Student: A tryptophan sits in a loop at this site on the target, a cupin type-2 domain-containing protein from an Acidobacteriota bacterium. What does a nanobody need to fit around it?

The target sequence is: MHPDAIPMVHMPGTPECFVMAAQQGDPGKEASILKMKGGAGCSVPWHWHPSTENIMMVSGTAHTAIKNEKPVQLSAGSFLSVPPQHVMNFVCVRECTLFVYTDGPFAIHYVDDAGKEITSDEALKKK

The starting nanobody is: EVQLVESGGGLVQAGGFLRLSCELRGSTFNLNDVAWFRQAPGKEREFVAGMSSKPTYAEFVKGRFTISRDNAKSTVYLQMSSLKPEDTAIYFCARGLFYSDVSDESYMVYWGRGTQVTVSS

Folding the sequences together gives this model.
């Protein structure tokens, strides 16, 4: 399937400024590869996944950290693998395009500063 | 797109007061933590005050400075009083993800250009 033919849509539970298209697999059920795009300032607050998340930057720059570790910048060609249940963040500093491979369900779980799970509405600063 | 614009710096006598402003421009989904840092000539940049869910202050502030936020104006303020010559520095505002450690500048994603504060004796 040609990647440019797959429509990119917002996935519920993620920031509205990100859009994504499954390239392979169903992220709700199983291992999958997602193509994702986010504009400048688009950010995912502190969260974890039950699966290993493999981040492969195509373009732009991102600022990301595993909680309590030094943040890193990612750019085109960068690779980052985040183990299951490790709390992380992700910010597109400039408009970014990336592929994300998870080795199981994508499932996103947001946390507060004490590490307690909170709802996506709470984490994503609903009006 | 995302921009922070500081203002309100200037020259003031010791014991005086100053209010710095940081206008928050552009949509910044979840980048709601704001902090003030300062840098004197020849020194490393250091944390002054920040606001995540609540205000946090560096030890040297000791009640002399107050950080506040006006959401209607998309502006964060640093009210400085009892100013000392040691407070002379360029003051920067910075923006990071909600629940980040606002005192650790490595978690700040966007920075303003800074505003000069000079306190004369």
């Amino acid at each position: 399937m040609h990647p440019d033919a797959i429509p990119m849509v917002h996935m519920p539970g993620t920031p509205e400024c990100f859009v994504m298209a499954a390239q392979q697999g169903d992220p709700g059920k199983e291992a999958s590869i997602l193509k994702m795009k986010g504009g400048a300032g688009c950010s995912v607050p502190w969260h974890w996944h039950p699966s290993t998340e493999n981040i492969m930057m195509v373009s732009g720059t991102a600022h990301t950290a595993i909680k309590n570790e030094k943040p890193v910048q990612l750019s085109a060609g960068s690779f980052l693998s985040v183990p299951p249940q490790h709390v992380m963040n992700f910010v597109c500093v400039r408009e970014c395009t990336l592929f994300v491979y998870t080795d199981g369900p994508f499932a996103i779980h947001y946390v507060d500063d004490a590490g307690k799970e909170i709802t996506s509405d709470e984490a994503l600063k609903k009006k | 797109e995302v921009q922070l614009v500081e203002s309100g710096g200037g020259l003031v006598q010791a014991g005086g007061f100053l209010r710095l402003s940081c206008e928050l421009r552009g949509s910044t989904f979840n980048l709601n933590d704001v902090a003030w840092f300062r840098q004197a000539p020849g020194k490393e940049r250091e944390f002054v005050a920040g606001m995540s869910s609540k205000p946090t202050y560096a030890e040297f502030v000791k009640g002399r400075f107050t950080i506040s936020r006006d959401n209607a104006k998309s502006t964060v303020y640093l009210q400085m009083s009892s100013l000392k010559p040691e407070d002379t520095a360029i003051y920067f505002c910075a923006r990071g993800l909600f629940y980040s450690d606002v005192s650790d500048e490595s978690y700040m994603v966007y920075w303003g250009r800074g505003t000069q504060v000079t306190v004369s004796s």

Tutor: That tryptophan is W46, and the site also takes in strands, other loops and the target's lysine-rich tail. Every structure and outcome here is computed, and none is measured. We compare each variant with the template, the best design so far. Numbering runs sequentially along each chain and follows no antibody scheme.

Student: What does Y107N do in the binder's CDR3?

Tutor: It is predicted to destabilize the complex. Y107 lies against target P71 and hydrogen-bonds to the backbone of target E69. With asparagine, the binder has no reliable placement. Aromatic rings pack well on proline, and a short amide probably supplies neither that surface nor the reach.

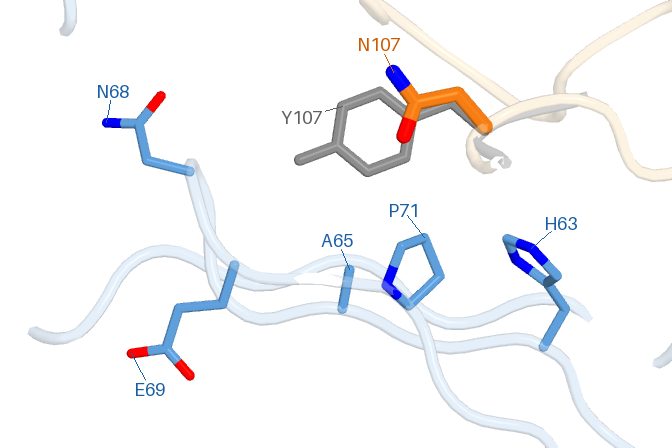
Y107N is laid onto the earlier design's pose near target E69 and P71, with the old side chain gray, the new one orange and target residues blue. The close-ups each come from a single predicted structure, whose polar contacts are dashed; a bond that most other predictions lack is treated as absent in the text.

Student: And lysine there, with a CDR1 substitution, in S27V/Y107K?

Tutor: Predicted affinity falls. Binder S27 only grazes target A40, whereas Y107 has substantial contacts, and the variant's position on the target is uncertain. Losing the ring is the likelier cause, though the two substitutions are not separated.

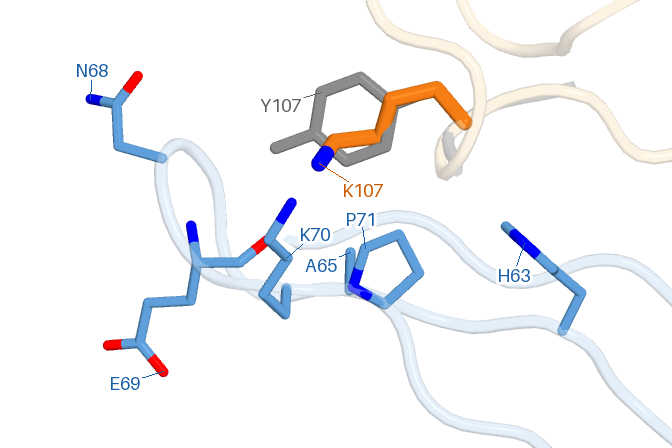
Y107K is laid onto the earlier design's pose beside target E69, K70 and P71.

Student: What about N32E/S100Y?

Tutor: This pair lowers predicted affinity too. In the template, N32 of CDR1 has no lasting target contact, and S100 of CDR3 just brushes target W46. Both replacements are larger and might crowd the interface, but with no dependable arrangement for the variant, neither can be singled out.

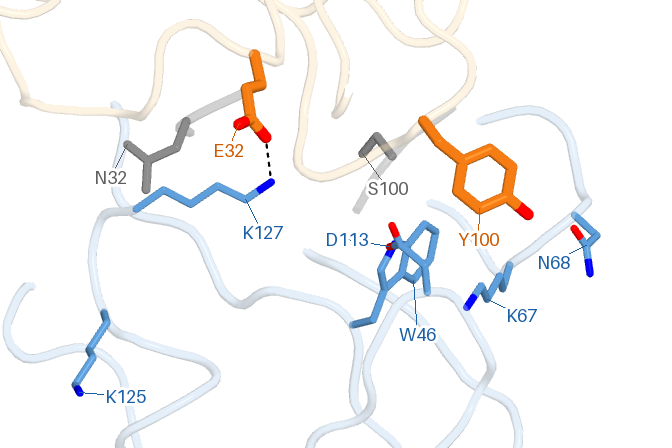
S100Y and N32E are shown with target residues including W46, D113, K125 and K127.

Student: How does N32D fare alone?

Tutor: It is predicted to stabilize the complex and becomes the template. Where asparagine had no steady partner, D32 lightly touches target K126 and K127, and binder F98 gains a hydrogen bond from its backbone to target W46. Aspartate adds negative charge at nearly the same size, which plausibly suits those lysines. The earlier glutamate has that charge too, but it is longer and comes with S100Y.

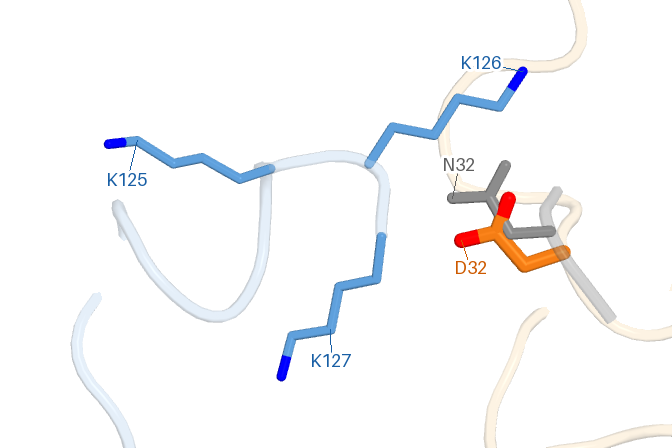
N32D is shown beside target K125, K126 and K127.

Student: What happens with F29N/F98Y?

Tutor: Predicted affinity rises, and both substitutions are carried forward. In CDR1, F29 rested on target C17 and hydrogen-bonded through its backbone to target S43; N29 only skims K126 and K127 in the tail. In CDR3, Y98 keeps the backbone bond to W46 and adds packing and a hydrogen bond with target K126. Binder Y110 loses a bond to the backbone of target C92. Tyrosine's hydroxyl offers a reasonable explanation, but the gain belongs to the pair.

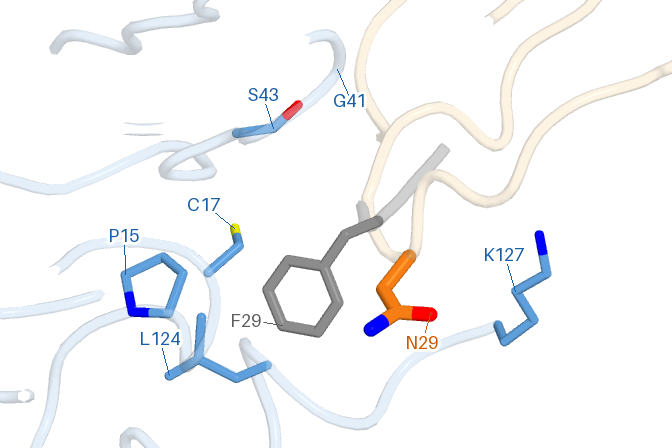
F29N is shown with target residues including C17, S43 and K127.

Student: What does S106D do in CDR3?

Tutor: It is predicted to destabilize the complex. Like serine, aspartate touches target P71 and bonds through its backbone to target H63. However, the binder shifts: its Y110 regains the bond to target C92, while its N30 loses one to the backbone of target S43. The cost may lie in that shift, since the local contacts survive.

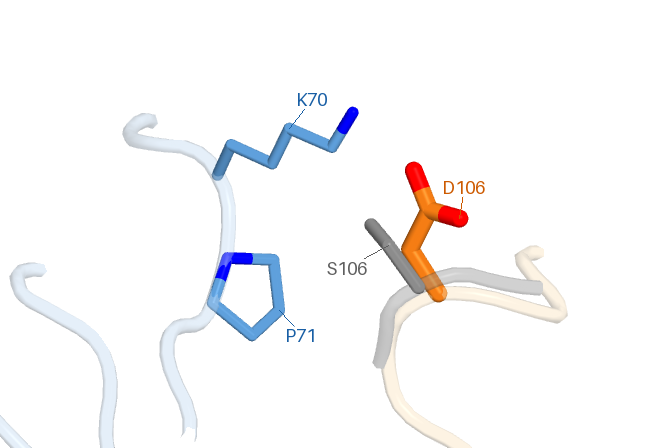
S106D is shown next to target K70 and P71.

Student: And V34Y, in CDR1?

Tutor: This raises predicted affinity and joins the template. Neither valine nor tyrosine steadily touches the target, so the effect appears indirect, perhaps through the larger ring repositioning CDR1. Binder V2 now rests on target A40, binder N29 bonds to the backbone of target S43, and binder N30 trades that same backbone for the one at target A123.

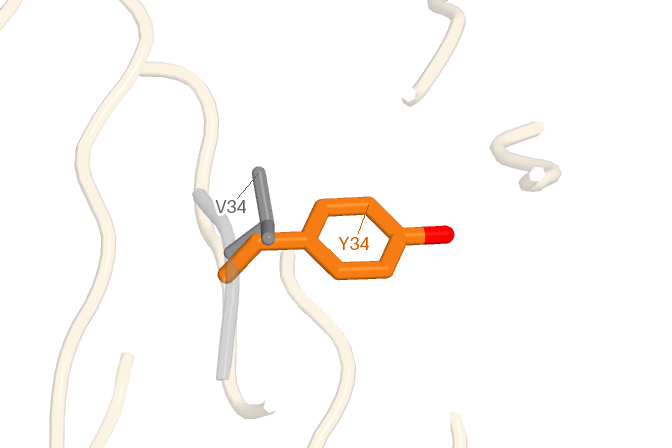
V34Y is shown with no target residue close enough to draw.

Student: How does T28S/S106D compare with that template?

Tutor: Predicted affinity is about level, so the template stays. Serine at binder position 28 touches target G41 as threonine did. D106 keeps serine's contacts and adds a salt bridge to target K70, but binder N30 loses its bond to A123 and binder L31 leaves target V91. The gains and losses may cancel.

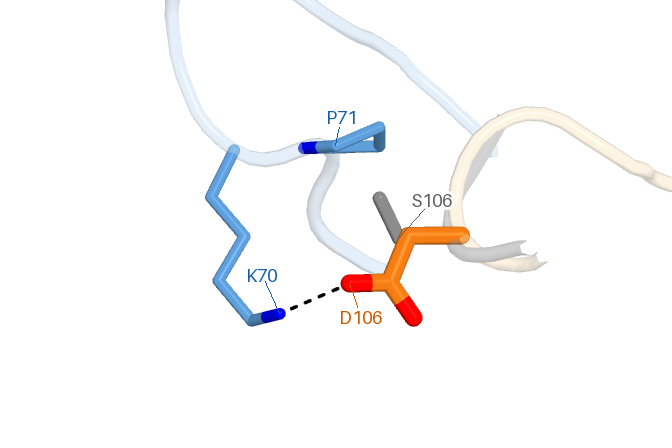
S106D, from T28S/S106D, is shown with target K70 and P71.

Student: Suppose position 32 takes a large ring, with D32W?

Tutor: Predicted affinity drops. In the template, D32 lies against target K127 and hydrogen-bonds to its backbone. Tryptophan instead settles on target G41 and V91. Binder T28 gains contacts with target G39 and A40, but N29 loses its backbone bond to S43, N30 its bond to A123, and L31 its packing on V91. New hydrophobic contact apparently does not repay releasing the tail and disturbing CDR1.

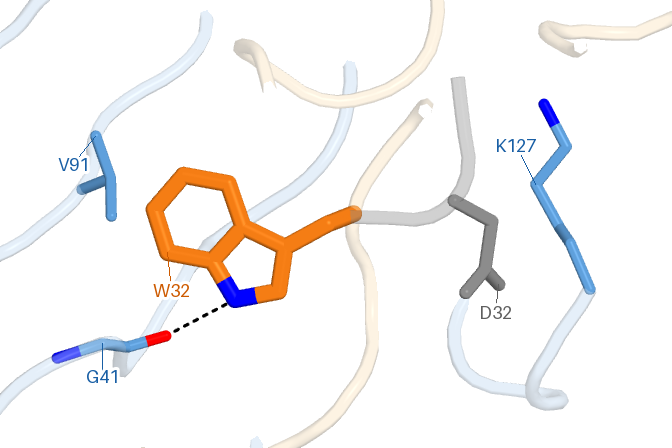
D32W is shown with target G41, V91 and K127.

Student: What about K54S, in CDR2?

Tutor: It leaves predicted affinity essentially unchanged and is not kept. Neither lysine nor serine has a steady partner on the target, which fits a position whose charge matters little here.

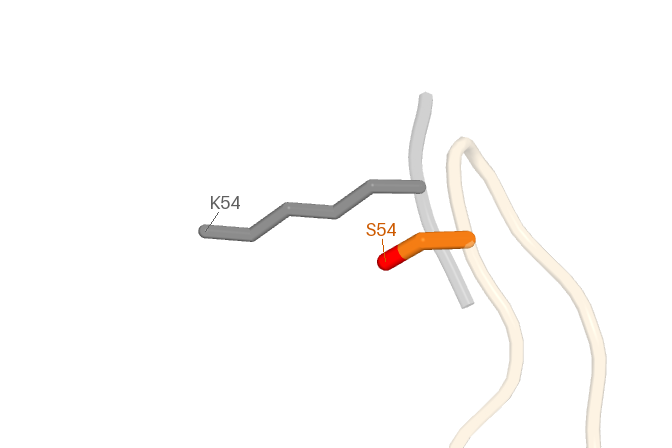
K54S is shown without target residues, as none is near enough.

Student: And S106D alone, now that the template carries Y34?

Tutor: The complex is predicted to be about as stable as before, and serine stays. The contacts with target H63 and P71 persist, while binder Y99 loses its packing on target D112. The K70 salt bridge does not appear, so it seems an unreliable gain. The same substitution is unfavorable on the earlier template, which shows how context can change an outcome.

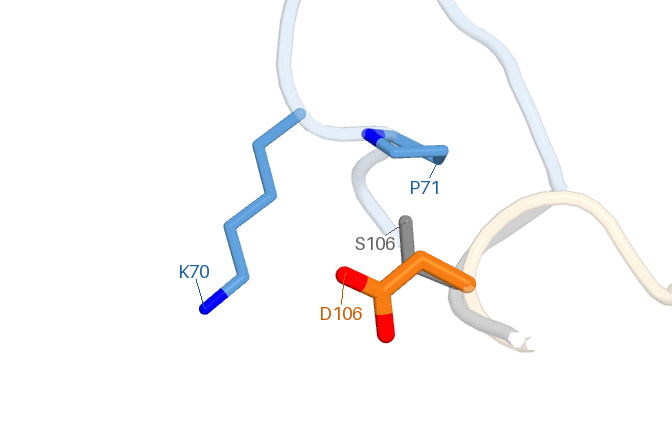
S106D alone is shown beside target K70 and P71.

Student: What does T28S/S103R do?

Tutor: Together they are predicted to destabilize the complex. Binder position 28 still touches target G41, and position 103 in CDR3 has no steady target contact with either side chain. Binder L31 loses its packing on target V91, as in the other T28S variant, hinting that threonine helps hold CDR1 in place. That variant is neutral, though, so these contacts do not fully explain the decline.

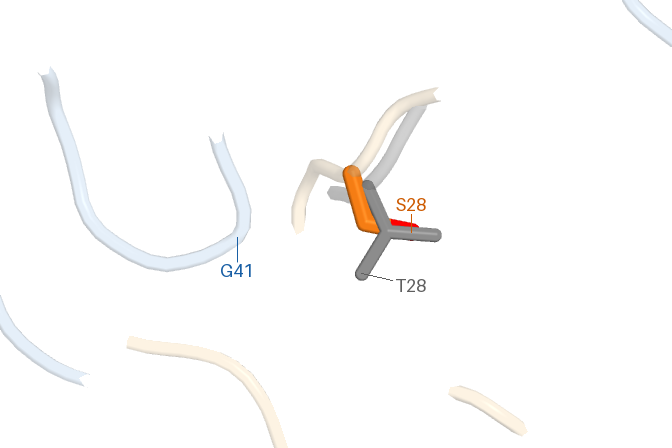
T28S is shown against target G41.

Student: How about Y107E?

Tutor: Predicted affinity falls sharply. In this template, Y107 packs against both W46 and P71 of the target and bonds to the E69 backbone. With glutamate, no trustworthy binding arrangement emerges. It removes the ring and could bring negative charge near E69, although the asparagine and lysine variants suggest the missing ring is the shared problem.

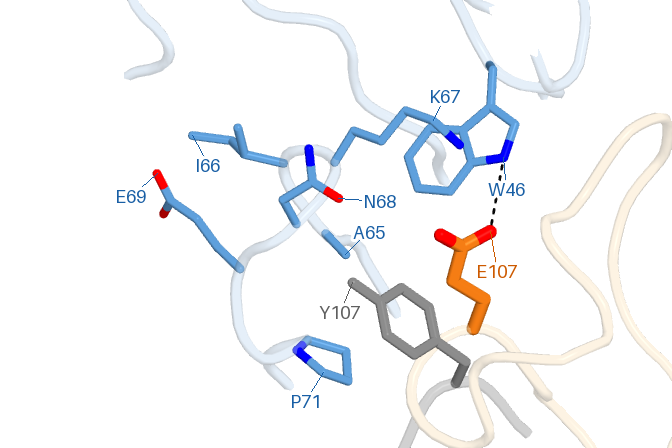
Y107E is shown among target residues including W46, E69 and P71.

Student: And another CDR3 tyrosine, with Y110M?

Tutor: That is predicted to destabilize the complex greatly. Y110 lies against target G41 and V93 and hydrogen-bonds to their backbones, whereas the methionine variant cannot be placed with confidence. Methionine is hydrophobic but has neither a flat ring nor a hydroxyl, and this patch probably uses both.

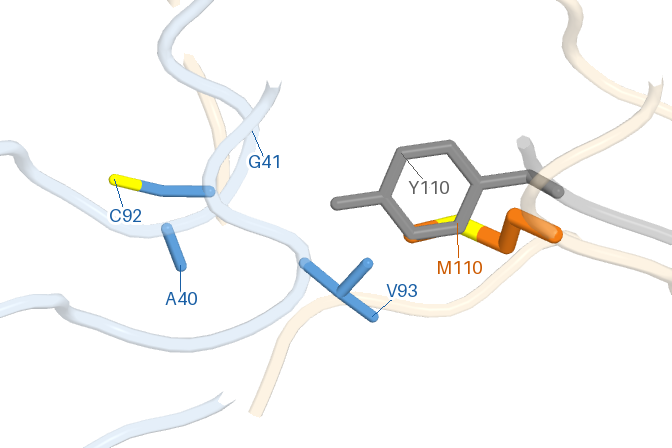
Y110M is shown with target A40, G41, C92 and V93.

Student: What if phenylalanine returns, in N29F/S106D?

Tutor: A large loss of predicted affinity follows. Binder N29 now packs against target S43 and hydrogen-bonds with it, while binder S106 meets H63 and P71. The variant's contacts are too uncertain to describe. Since S106D alone is neutral on this template, N29F is the likely cause: the loop may now depend on a small polar side chain where it once accommodated a ring.

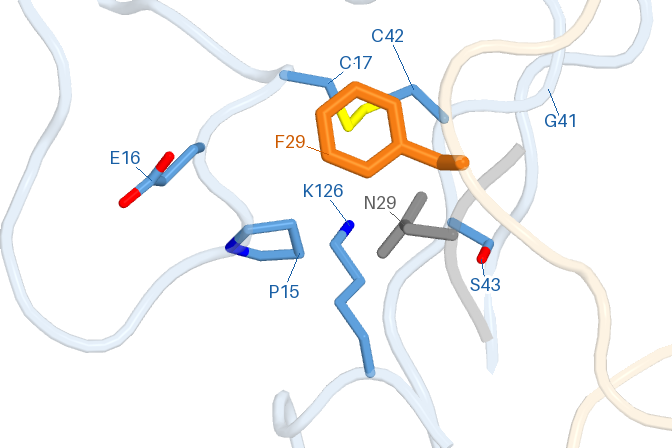
N29F is shown near target residues including C17, C42 and S43.

Student: What does D33A do in CDR1?

Tutor: It is predicted to stabilize the complex greatly, and it enters the template. Neither side chain has a steady target contact, but other binder residues gain: D32 forms a salt bridge with target K126, N29 packs against C17, and S100 hydrogen-bonds to W46. The bond from N29's own backbone to S43 goes, as does Y99's packing on W46. Removing a charge that may be poorly accommodated could let the loops settle better, though that is an inference.

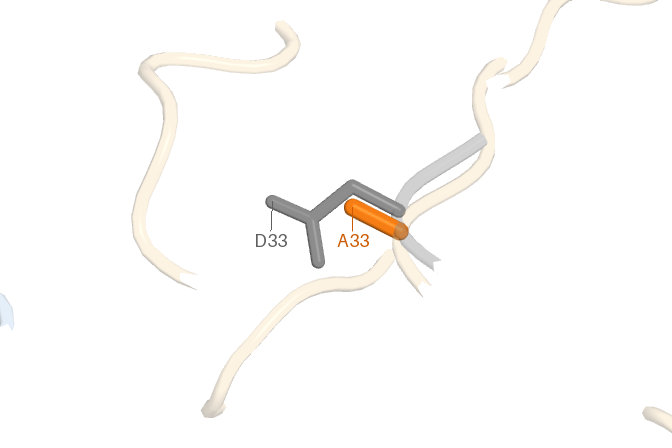
D33A is shown with no target residue within drawing distance.

Student: And L31Y, in the same loop?

Tutor: Predicted affinity falls steeply. Leucine rests on target V91, whereas tyrosine lies against target S43, P45 and L124 and bonds to the S43 backbone. Binder N30 and N71 gain contacts with the tail, but binder N29 loses its hold on C17 and S43. The larger ring seems to displace a useful neighbor while abandoning a good aliphatic match.

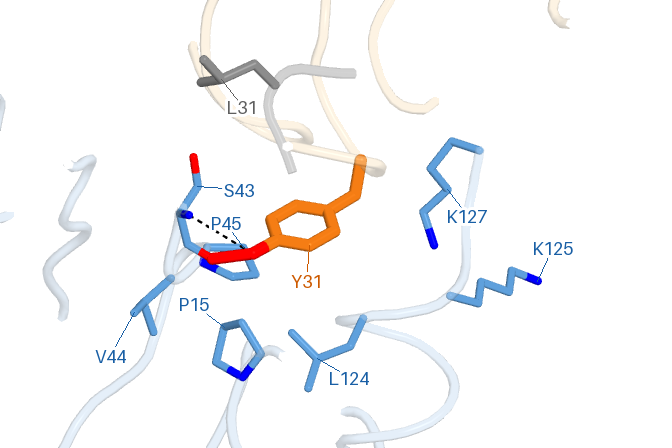
L31Y is shown with the old binder laid onto the new pose, near target S43, P45 and L124.

Student: What about keeping a hydroxyl on a small side chain, with Y107S?

Tutor: It is predicted to destabilize the complex severely. Y107 packs against target W46 and P71 and bonds to the backbones of N68 and E69; serine merely grazes H63 and P71. Binder N29 regains its backbone bond to S43, but CDR1 loses contacts with target C17, A123 and V91. A hydroxyl seems of little use without the ring that fills the space and positions it.

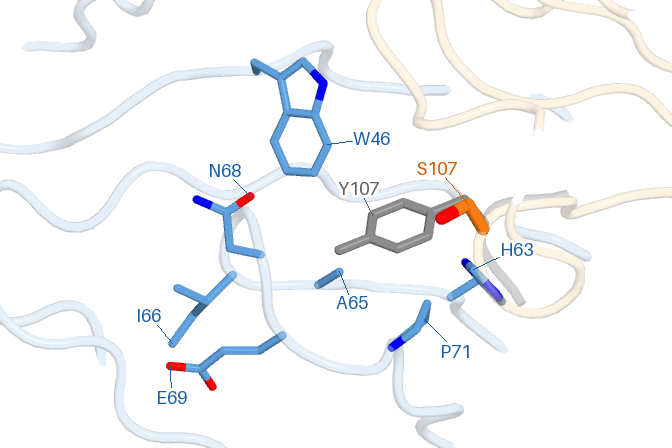
Y107S is shown with target residues including W46, H63, E69 and P71.

Student: Which design is best overall?

Tutor: The template carrying F29N/N32D/D33A/V34Y/F98Y. Its predicted affinity is far above that of the start, and its interface is modelled with confidence.

Its sequence is: EVQLVESGGGLVQAGGFLRLSCELRGSTNNLDAYAWFRQAPGKEREFVAGMSSKPTYAEFVKGRFTISRDNAKSTVYLQMSSLKPEDTAIYFCARGLYYSDVSDESYMVYWGRGTQVTVSS

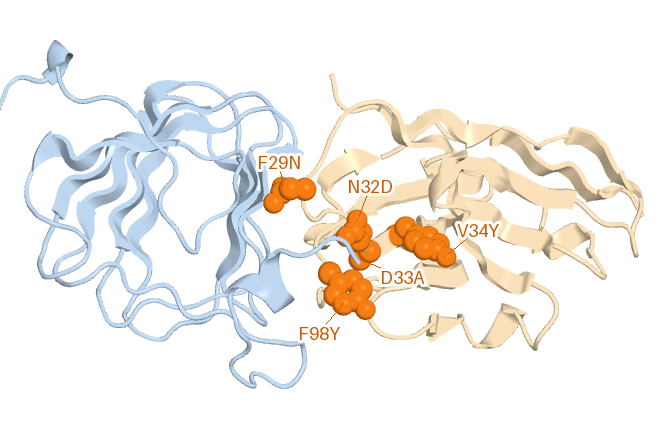
The whole final complex is shown with the target pale blue, the binder pale orange and the side chains that differ from the start as orange spheres.

Student: So what does this target want from a binder?

Tutor: The predictions favor tyrosines that combine packing with hydrogen bonds to the target backbone: binder Y107 against W46 and P71, and binder Y110 against G41 and V93. Around them, binder L97 and V109 cover target P45, H63, N89 and V91, and binder Y99 meets D112 and D113, though no variant tests those positions.

In CDR1, they favor a small polar N29 by target S43, an aliphatic L31 on target V91, and a short acidic D32 facing the lysine tail, which binder Y98 also touches. Alanine at 33 and tyrosine at 34 appear to help without steady target contact of their own.

They argue against replacing Y107 or Y110 and against bulky rings at binder positions 31 and 32, or at 29 once it engages S43. Aspartate at 106 brings no predicted benefit, even in the variant where it forms a salt bridge, so each new contact has to be weighed against those lost elsewhere.